A binder for this site on BetI, a helix-turn-helix transcriptional regulator from Caproiciproducens galactitolivorans, faces a mixed chemical problem. The mostly helical surface sets acidic side chains and polar amides beside small hydrophobic ones. Covering a polar group costs it its water, so a binder has to offer something in return while also fitting the greasy spots.

Target sequence: MQVLVQAAIQLLNESETPEEITSRKIASKAGVNVAMINYCFQSKDELLKTAIDQIMQDSAGDIFAASNTNIPPLNRLWNMLWEICELVVKFRRFTKIYIPYLLLQSEIEIPNHILPTIREYYGNKKSEAECRIIAYQLISFLQLIFYRSDSFYRYTGIHLENPSERKVLLETEFKLLFKEGNTDE

Starting design, a 70-residue minibinder: MSLLEEFKKELKKAKTEEEARKVRRKYAKKAFEEARAKGGTEEIMREAQELLKIFRALTYKAQAEIAKRN

Co-folded model of the target and the binder:
């Protein structure tokens, strides 16, 4: 099982077109019989989803492990969401396979990366469930609009791949979600 | 010893895929902490990100070798 996942990871890092990776190439890279793919996984596509998930989680985890904790939580949250967006852009070739998996099949785990920062911002002003809803709302929205980036552009005029336009999106989300109904004096 | 050479030395000790991942996470954190201590300019942080790409590549290679042994 693990030799297949590691072989797929190496091929995905080498390939610009993951849809063209064959079962035979994966098995050859892993040094196993091609039948092992169906024995260990439901299909080549399920193996590839597992390998892509590992690549994305490894990259995201490194970013979050390296985060600067010496700034205010809202600024920290901004930086985390920005880095998630940059990661999705970097790995755009995976978007067609990976985002439906995240939204429809996988457990809800990615919001947990930002959840402690959201808890810190609200303190005791919001329940655990409320903080989780906010975290899920932020992450799932970003996942969906990147998957549907052409439709989102036609609807809003925002090109998500453009950093300046993405900044406007994120500023709008933060204003709506965190600054609603309050103006500090 | 450079941070990359320290990483390679620690990575060689990893006997499981999870141990290798933990070594990478440790050194990713160290690389960014050192970059911030040096002033954290855009160029300094970019250099840290390039080093992290090298850490990931070496870690996947180590994990593949570990997987073949098990």
């Amino acid at each position: 099982m693990q030799v297949l996942v590691q072989a797929a990871i190496q091929l995905l890092n080498e390939s610009e077109t993951p849809e063209e990776i064959t079962s035979r190439k994966i098995a050859s890279k892993a040094g196993v019989n091609v039948a092992m793919i169906n024995y260990c996984f439901q299909s080549k596509d399920e193996l590839l989803k597992t390998a892509i998930d590992q690549i994305m989680q490894d990259s995201a985890g490194d970013i979050f492990a390296a985060s600067n904790t010496n700034i205010p939580p809202l600024n920290r949250l901004w930086n985390m969401l920005w880095e998630i967006c940059e990661l999705v852009v970097k790995f755009r070739r995976f978007t067609k396979i990976y985002i439906p998996y995240l939204l429809l099949q996988s457990e809800i785990e990615i919001p947990n990366h930002i959840l402690p920062t959201i808890r810190e911002y609200y303190g005791n002003k919001k329940s655990e469930a409320e903080c989780r809803i906010i975290a899920y709302q932020l992450i799932s929205f970003l996942q969906l609009i990147f998957y549907r980036s052409d439709s989102f552009y036609r609807y809003t005029g925002i090109h998500l791949e453009n950093p300046s336009e993405r900044k406007v999106l994120l500023e709008t989300e933060f204003k709506l979600l965190f600054k609603e109904g309050n103006t500090d004096e | 010893m450079s941070l990359l050479e320290e990483f390679k030395k620690e990575l060689k000790k990893a006997k499981t895929e999870e141990e290798a991942r933990k070594v990478r996470r440790k050194y990713a954190k160290k690389a960014f902490e050192e970059a911030r201590a040096k002033g954290g300019t855009e160029e300094i942080m970019r250099e840290a990100q390039e080093l992290l790409k090298i850490f990931r590549a070496l870690t996947y290679k180590a994990q593949a070798e570990i997987a073949k042994r098990n």

Every structure and binding effect described here is computed, and none has been measured. Each mutant is compared with the reference, the best design so far, which at first is the starting design.

## Positions 21, 32, 56 and 64

Q: The binder's Arg21 and Arg56 form salt bridges with the target's Asp58 and Asp62, respectively. Phe32 rests on target Ala66, and Ala64 grazes target Gln6 and Gln10. What comes of asparagine in place of both arginines, with tyrosine in place of Phe32 and Ala64?

A: A large predicted loss, with no reliable binding pose. Removing two positive charges opposite acidic residues may contribute, but the four substitutions cannot be separated.

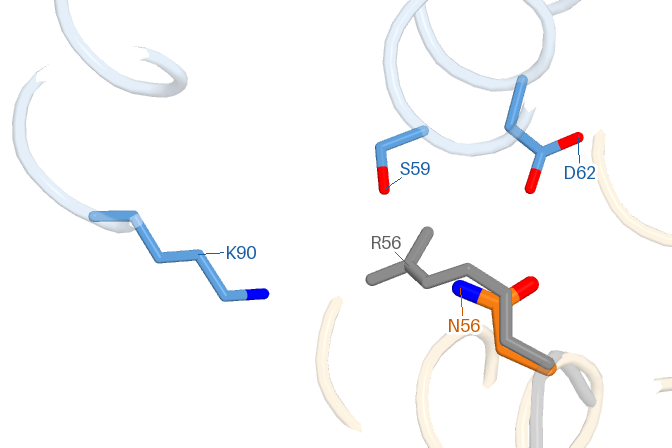
Asparagine in place of Arg56, overlaid on the reference pose, with the old side chain gray, the new one orange, and target Ser59, Asp62 and Lys90 blue. The close-ups each come from a single predicted structure, whose polar contacts are dashed; some don't hold up in repeat predictions, and the text doesn't count them.

## Positions 32, 52, 63 and 64

Q: This mutant has leucine in place of Phe32, tyrosine in place of Leu52, glycine in place of Gln63 and threonine in place of Ala64. Phe32 meets target Ala66, while Leu52 only brushes target Asp62, and the other two brush target Gln6. How does it fare?

A: It ranks far lower and has no dependable pose. Glycine may loosen the binder's third helix, though no single substitution can be blamed.

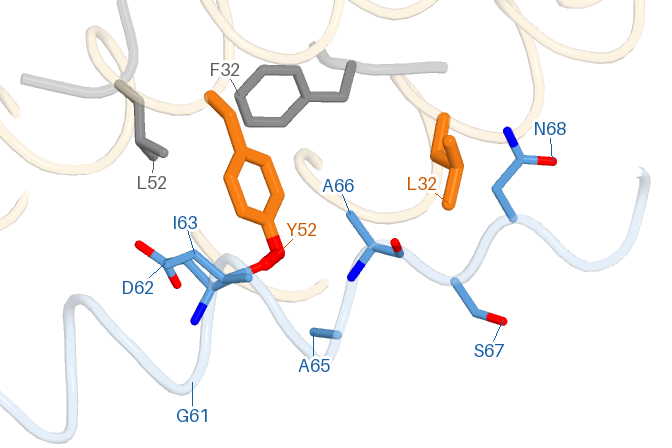
Tyrosine in place of Leu52 and leucine in place of Phe32, with target residues including Asp62, Ile63 and Ala66.

## Histidine at 32

Q: Phe32, on the binder's second helix, lies against the target's Ala66. What does histidine in place of Phe32 do?

A: The mutant underperforms in silico, and its placement is uncertain. A smaller, more polar ring is probably a poorer partner for alanine's methyl group.

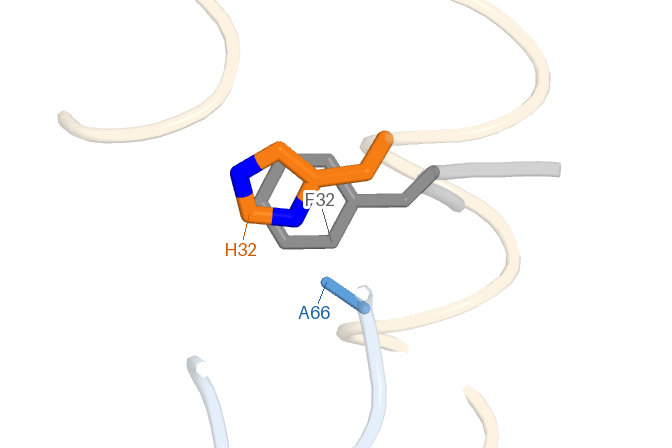
Histidine in place of Phe32, shown with target Ala66.

## Serine at 63

Q: Gln63, on the binder's third helix, makes only glancing contact with the target's Gln6. What follows from serine in place of Gln63?

A: The predicted loss is large, and no convincing pose emerges. So faint a contact does not explain it, although serine's weaker preference for helices could play a part.

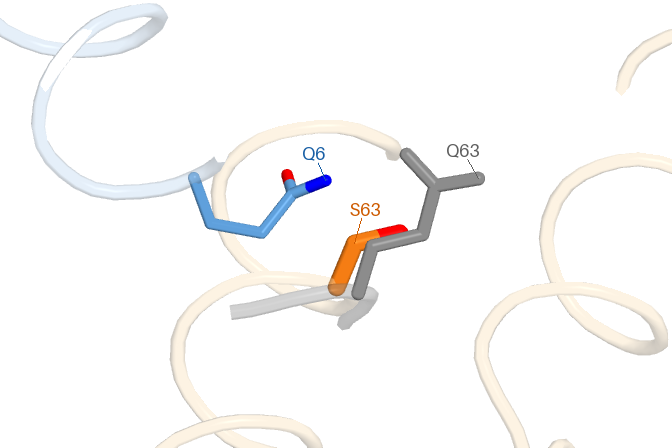
Serine in place of Gln63, shown with target Gln6.

## Positions 17, 54, 56 and 67

Q: Here the binder has proline in place of Glu17, alanine in place of Ile54, tyrosine in place of Arg56 and valine in place of Ala67. Glu17 touches target Gln2, Ile54 has no lasting target contact, Arg56 pairs with target Asp62, and Ala67 meets target Gln2 and Val3. Where does this mutant rank?

A: About level with the reference, which stays. The pose shifts: Pro17 and Val67 settle against target Gln6, and Tyr56 lies against target Asp62 and hydrogen bonds to it. The binder's Arg24 loses its salt bridge to target Asp58, while Arg21 gains contact with target Gln54 and Asp58. These exchanges may roughly cancel.

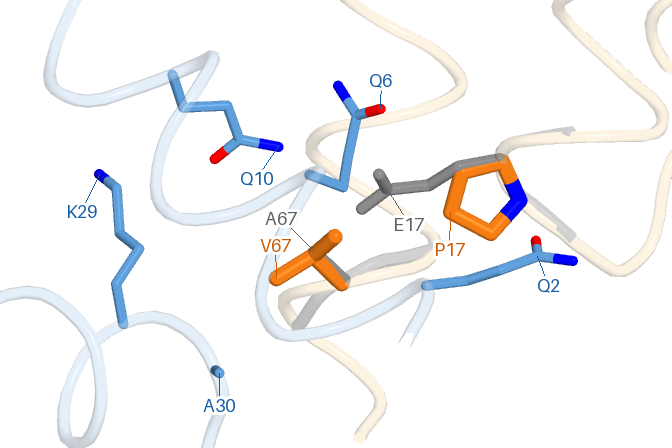
Valine in place of Ala67 and proline in place of Glu17, with the old binder overlaid on the new pose and target residues including Gln2 and Gln6.

## Isoleucine at 56

Q: The binder's Arg56 bridges to target Asp62 but also sits near the like charge of target Lys90. What happens with isoleucine in place of Arg56?

A: The mutant underperforms badly in silico, with no trustworthy pose. Isoleucine cannot hydrogen bond through its side chain, as arginine and the previous mutant's tyrosine can, so the position may need a polar group with long reach.

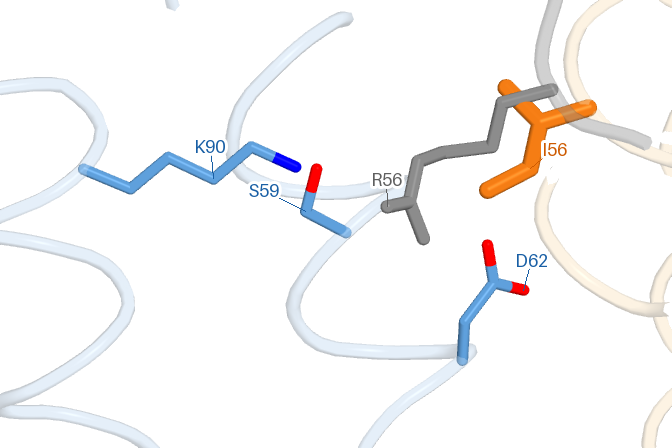
Isoleucine in place of Arg56, shown with target Ser59, Asp62 and Lys90.

## Alanine at 24

Q: From the binder's second helix, Arg24 lies across the target's Asp58 and Asp62, forming salt bridges with both. What is the effect of alanine in place of Arg24?

A: A steep predicted loss, leaving the pose unresolved. A methyl group offers the two carboxylates neither charge nor hydrogen bonds, which is the likely cause.

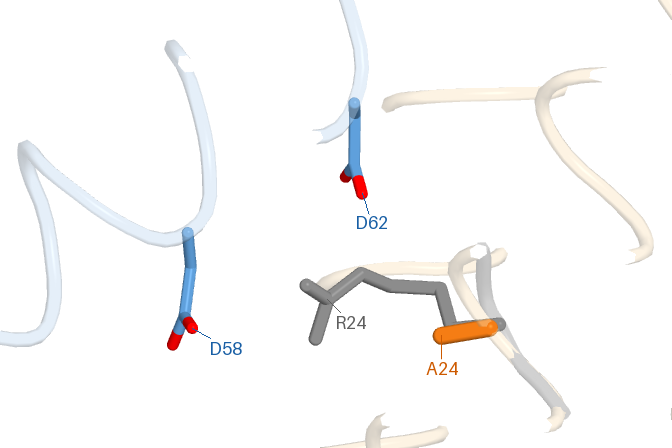
Alanine in place of Arg24, overlaid on the reference pose with target Asp58 and Asp62.

## Tyrosine at 17

Q: Glu17, also on the binder's second helix, leans on the target's Gln2. How does tyrosine in place of Glu17 compare?

A: It ranks much lower, and no pose can be trusted. The bulky ring may fit poorly here, but there are no reliable contacts to confirm that.

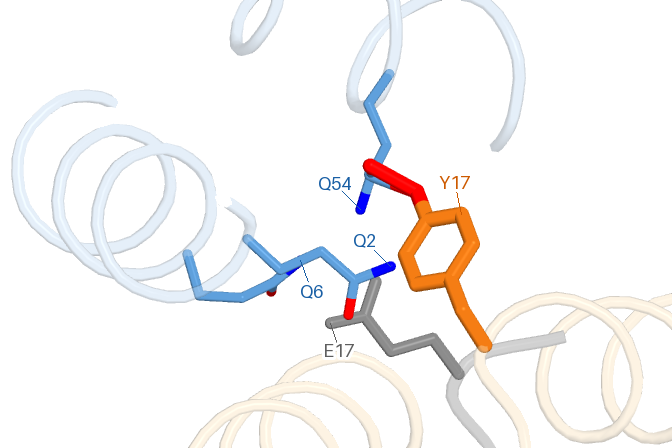
Tyrosine in place of Glu17, shown with target Gln2, Gln6 and Gln54.

## Positions 21, 24, 36 and 63

Q: Take serine in place of Arg21, phenylalanine in place of Arg24, methionine in place of Arg36 and valine in place of Gln63. The first two arginines engage the target's aspartates, Arg36 hydrogen bonds to the backbone of target Ala66, and Gln63 skims target Gln6. What results?

A: The mutant underperforms by a wide margin in silico and lacks a credible pose. Losing Arg24 could be enough, judging by the alanine mutant, but the other substitutions may contribute.

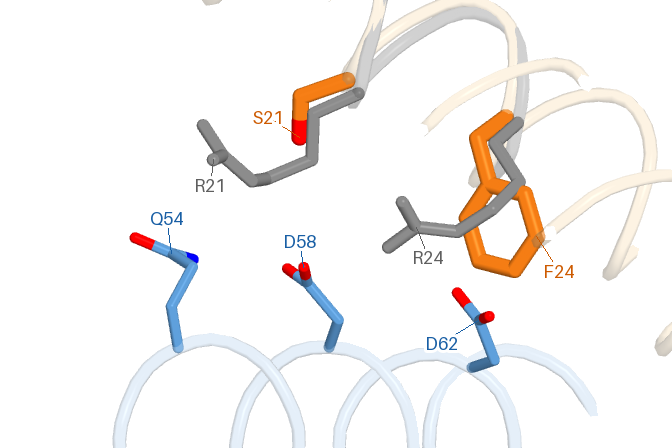
Phenylalanine in place of Arg24 and serine in place of Arg21, overlaid on the reference pose with target Gln54, Asp58 and Asp62.

## Leucine at 63

Q: The binder's Gln63 just reaches the target's Gln6. What about leucine in place of Gln63?

A: This brings a predicted loss and an uncertain pose. Leucine suits helices well, so helix preference cannot be the whole story at this position, and the contacts leave the result unexplained.

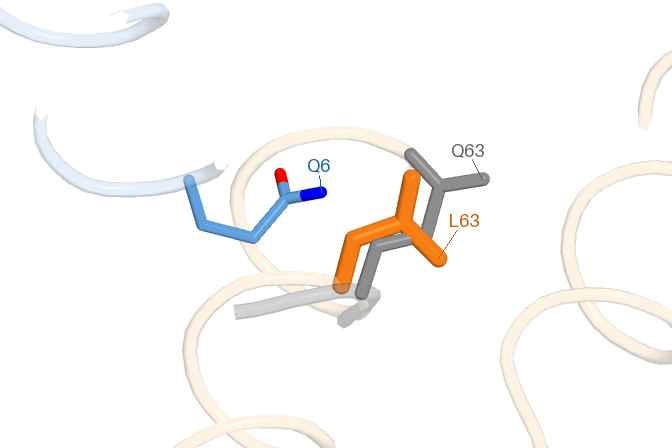
Leucine in place of Gln63, shown with target Gln6.

## Isoleucine at 24

Q: Arg24 gives the target's Asp58 and Asp62 both close contact and opposite charge. How does the binder do with isoleucine in place of Arg24?

A: It ranks far below the reference, with no settled pose. Hydrophobic bulk apparently cannot substitute for a long, charged side chain.

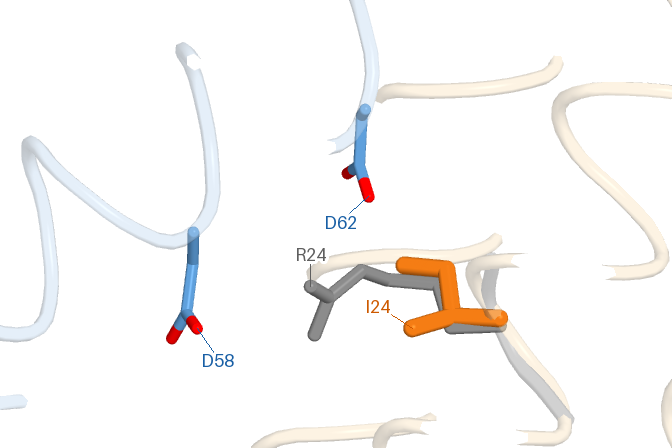
Isoleucine in place of Arg24, overlaid on the reference pose with target Asp58 and Asp62.

## Positions 24, 28, 67 and 68

Q: This mutant carries histidine in place of Arg24, glutamate in place of Ala28, serine in place of Ala67 and proline in place of Lys68. Arg24 bridges the target's aspartates, and Ala28 grazes target Asp62 and Ala66. Ala67 meets target Gln2 and Val3, and Lys68 skims target Val3, Lys29 and Ala30. What do they do together?

A: They underperform in silico, and the pose is doubtful. Histidine is mostly uncharged, glutamate may repel target Asp62, and proline disrupts helices, so several causes are possible.

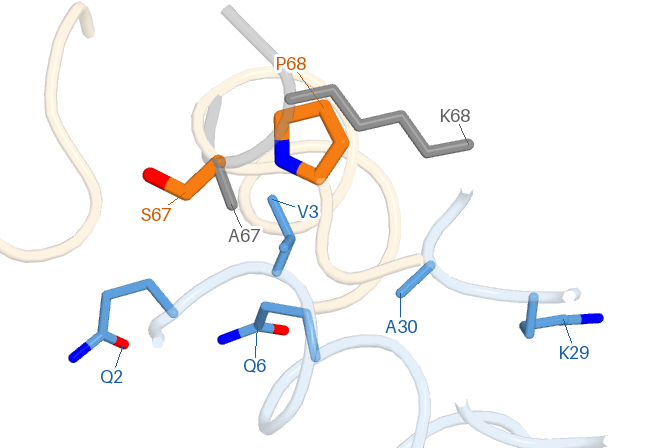
Serine in place of Ala67 and proline in place of Lys68, overlaid on the reference pose with target residues including Val3, Lys29 and Ala30.

## Tyrosine at 52

Q: Leu52, on the binder's third helix, has only slight contact with the target's Asp62. What does tyrosine in place of Leu52 do on its own?

A: It gives a predicted gain and becomes the reference. Tyr52 sits against target Asp62 and hydrogen bonds to it, probably because its hydroxyl supplies a donor that leucine lacks. The binder's Arg25 and Arg56 also gain hydrogen bonds, to the backbone of target Asp58 and to target Ser59, respectively. The same substitution was in the second mutant, where its companions presumably masked the benefit.

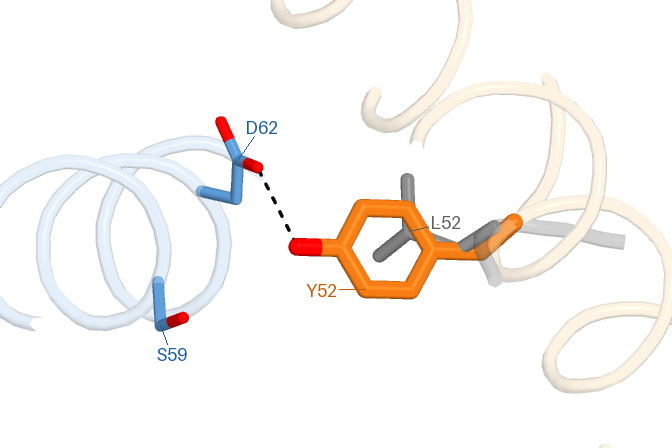
Tyrosine in place of Leu52, shown with target Ser59 and Asp62.

## Tyrosine at 24

Q: In the new reference, Arg24 still pairs with the target's Asp58 and Asp62. What comes of tyrosine in place of Arg24?

A: The predicted loss is severe, with no reliable pose. One neutral hydroxyl seems a poor replacement for a positive group that serves two carboxylates.

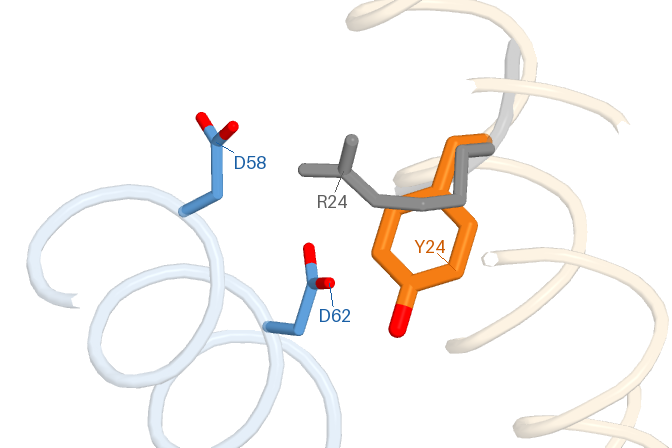
Tyrosine in place of Arg24, overlaid on the reference pose with target Asp58 and Asp62.

## Positions 12, 36, 61 and 68

Q: Consider alanine in place of Lys12, phenylalanine in place of Arg36, isoleucine in place of Lys61 and glutamine in place of Lys68. Lys12 has no persistent target contact, while Arg36 bonds to the backbone of target Ala66 and touches target Asn68. Lys61 brushes target Gln10, and Lys68 brushes target Val3, Lys29 and Ala30. How does this set compare?

A: It outperforms the reference in silico, and all four substitutions carry forward. In a shifted pose, Phe36 nestles against target Ala66, Thr69, Ile71, Arg76 and Met80. Ile61 rests on target Gln10, and Gln68 hydrogen bonds to the backbone of target Lys29. The binder's Phe32 moves from target Ala66 to Ile63, and Arg21 loses its salt bridge. Added hydrophobic contact plausibly helps, though no one substitution can take the credit.

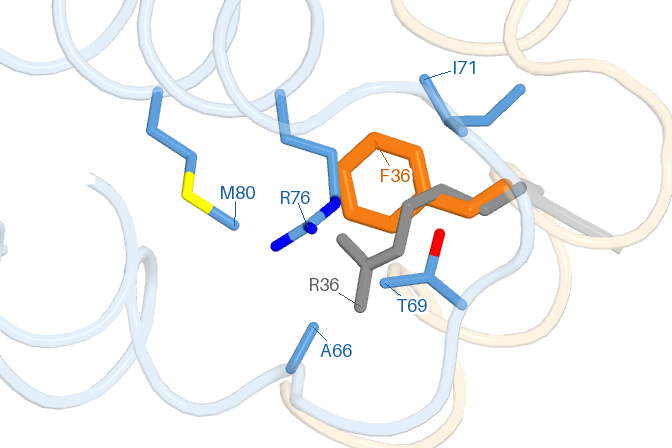
Phenylalanine in place of Arg36, with the old binder overlaid on the new pose and target Ala66, Thr69, Ile71, Arg76 and Met80.

## Leucine at 17

Q: The binder's Glu17 now hydrogen bonds to the target's Gln2 and lies against both Gln2 and Gln6. What happens with leucine in place of Glu17?

A: The mutant ranks higher and becomes the reference. Leu17 keeps contact with both glutamines but gives up the hydrogen bond. It may cover them without the cost of partly burying a charge, and fit more easily than tyrosine, which was tried on an earlier reference.

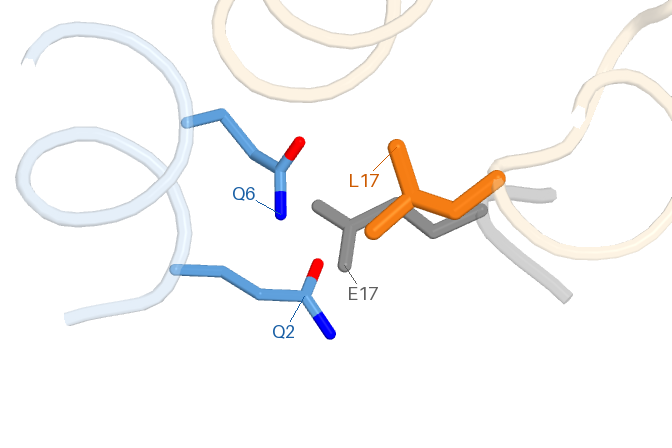
Leucine in place of Glu17, shown with target Gln2 and Gln6.

## What this target wants

The leucine mutant is the overall best, ranking far above the start with a confidently predicted interface. Its substitutions are Ala12, Leu17, Phe36, Tyr52, Ile61 and Gln68.

Final design: MSLLEEFKKELAKAKTLEEARKVRRKYAKKAFEEAFAKGGTEEIMREAQELYKIFRALTYIAQAEIAQRN

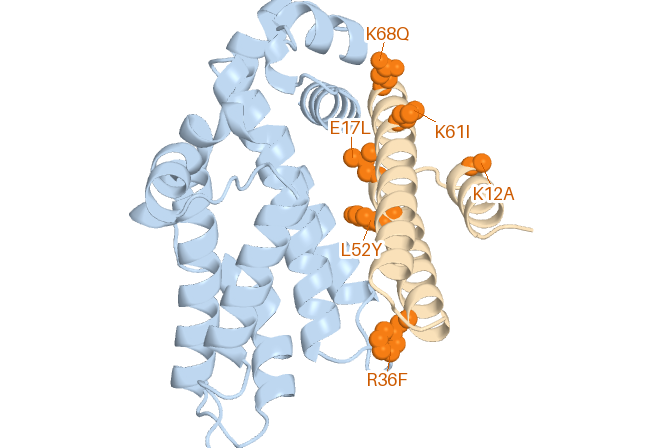
The whole final complex, with the target pale blue, the binder pale orange, and side chains that differ from the start as orange spheres.

The predictions favor positive charge and hydrogen bond donors around the target's Asp58 and Asp62. The binder's Arg24 bridges both, Arg25 and Tyr52 engage Asp62, and Tyr60, which was never varied, bonds to Asp58. Position 56 seems to need a long polar side chain: in the final model, Arg56 reaches target Asn13, Ser59 and Glu83. The binder's Glu42 and Lys53 add salt bridges to target Lys167 and Glu86.

Around that polar center, the predictions favor hydrophobic contact. The binder's Leu17 covers target Gln2 and Gln6, Phe32 meets target Ile63, Phe36 ends up on target Ile71 and Pro72, and Ile61 meets target Gln10. Support for Phe36 and Ile61, as for Gln68, comes only from a combined mutant.

The computed results argue against replacing the binder's Arg24, and against tyrosine at 17, histidine at 32 or isoleucine at 56. They also favor keeping Gln63, since every mutant that replaces it ranks lower despite how little it touches the target.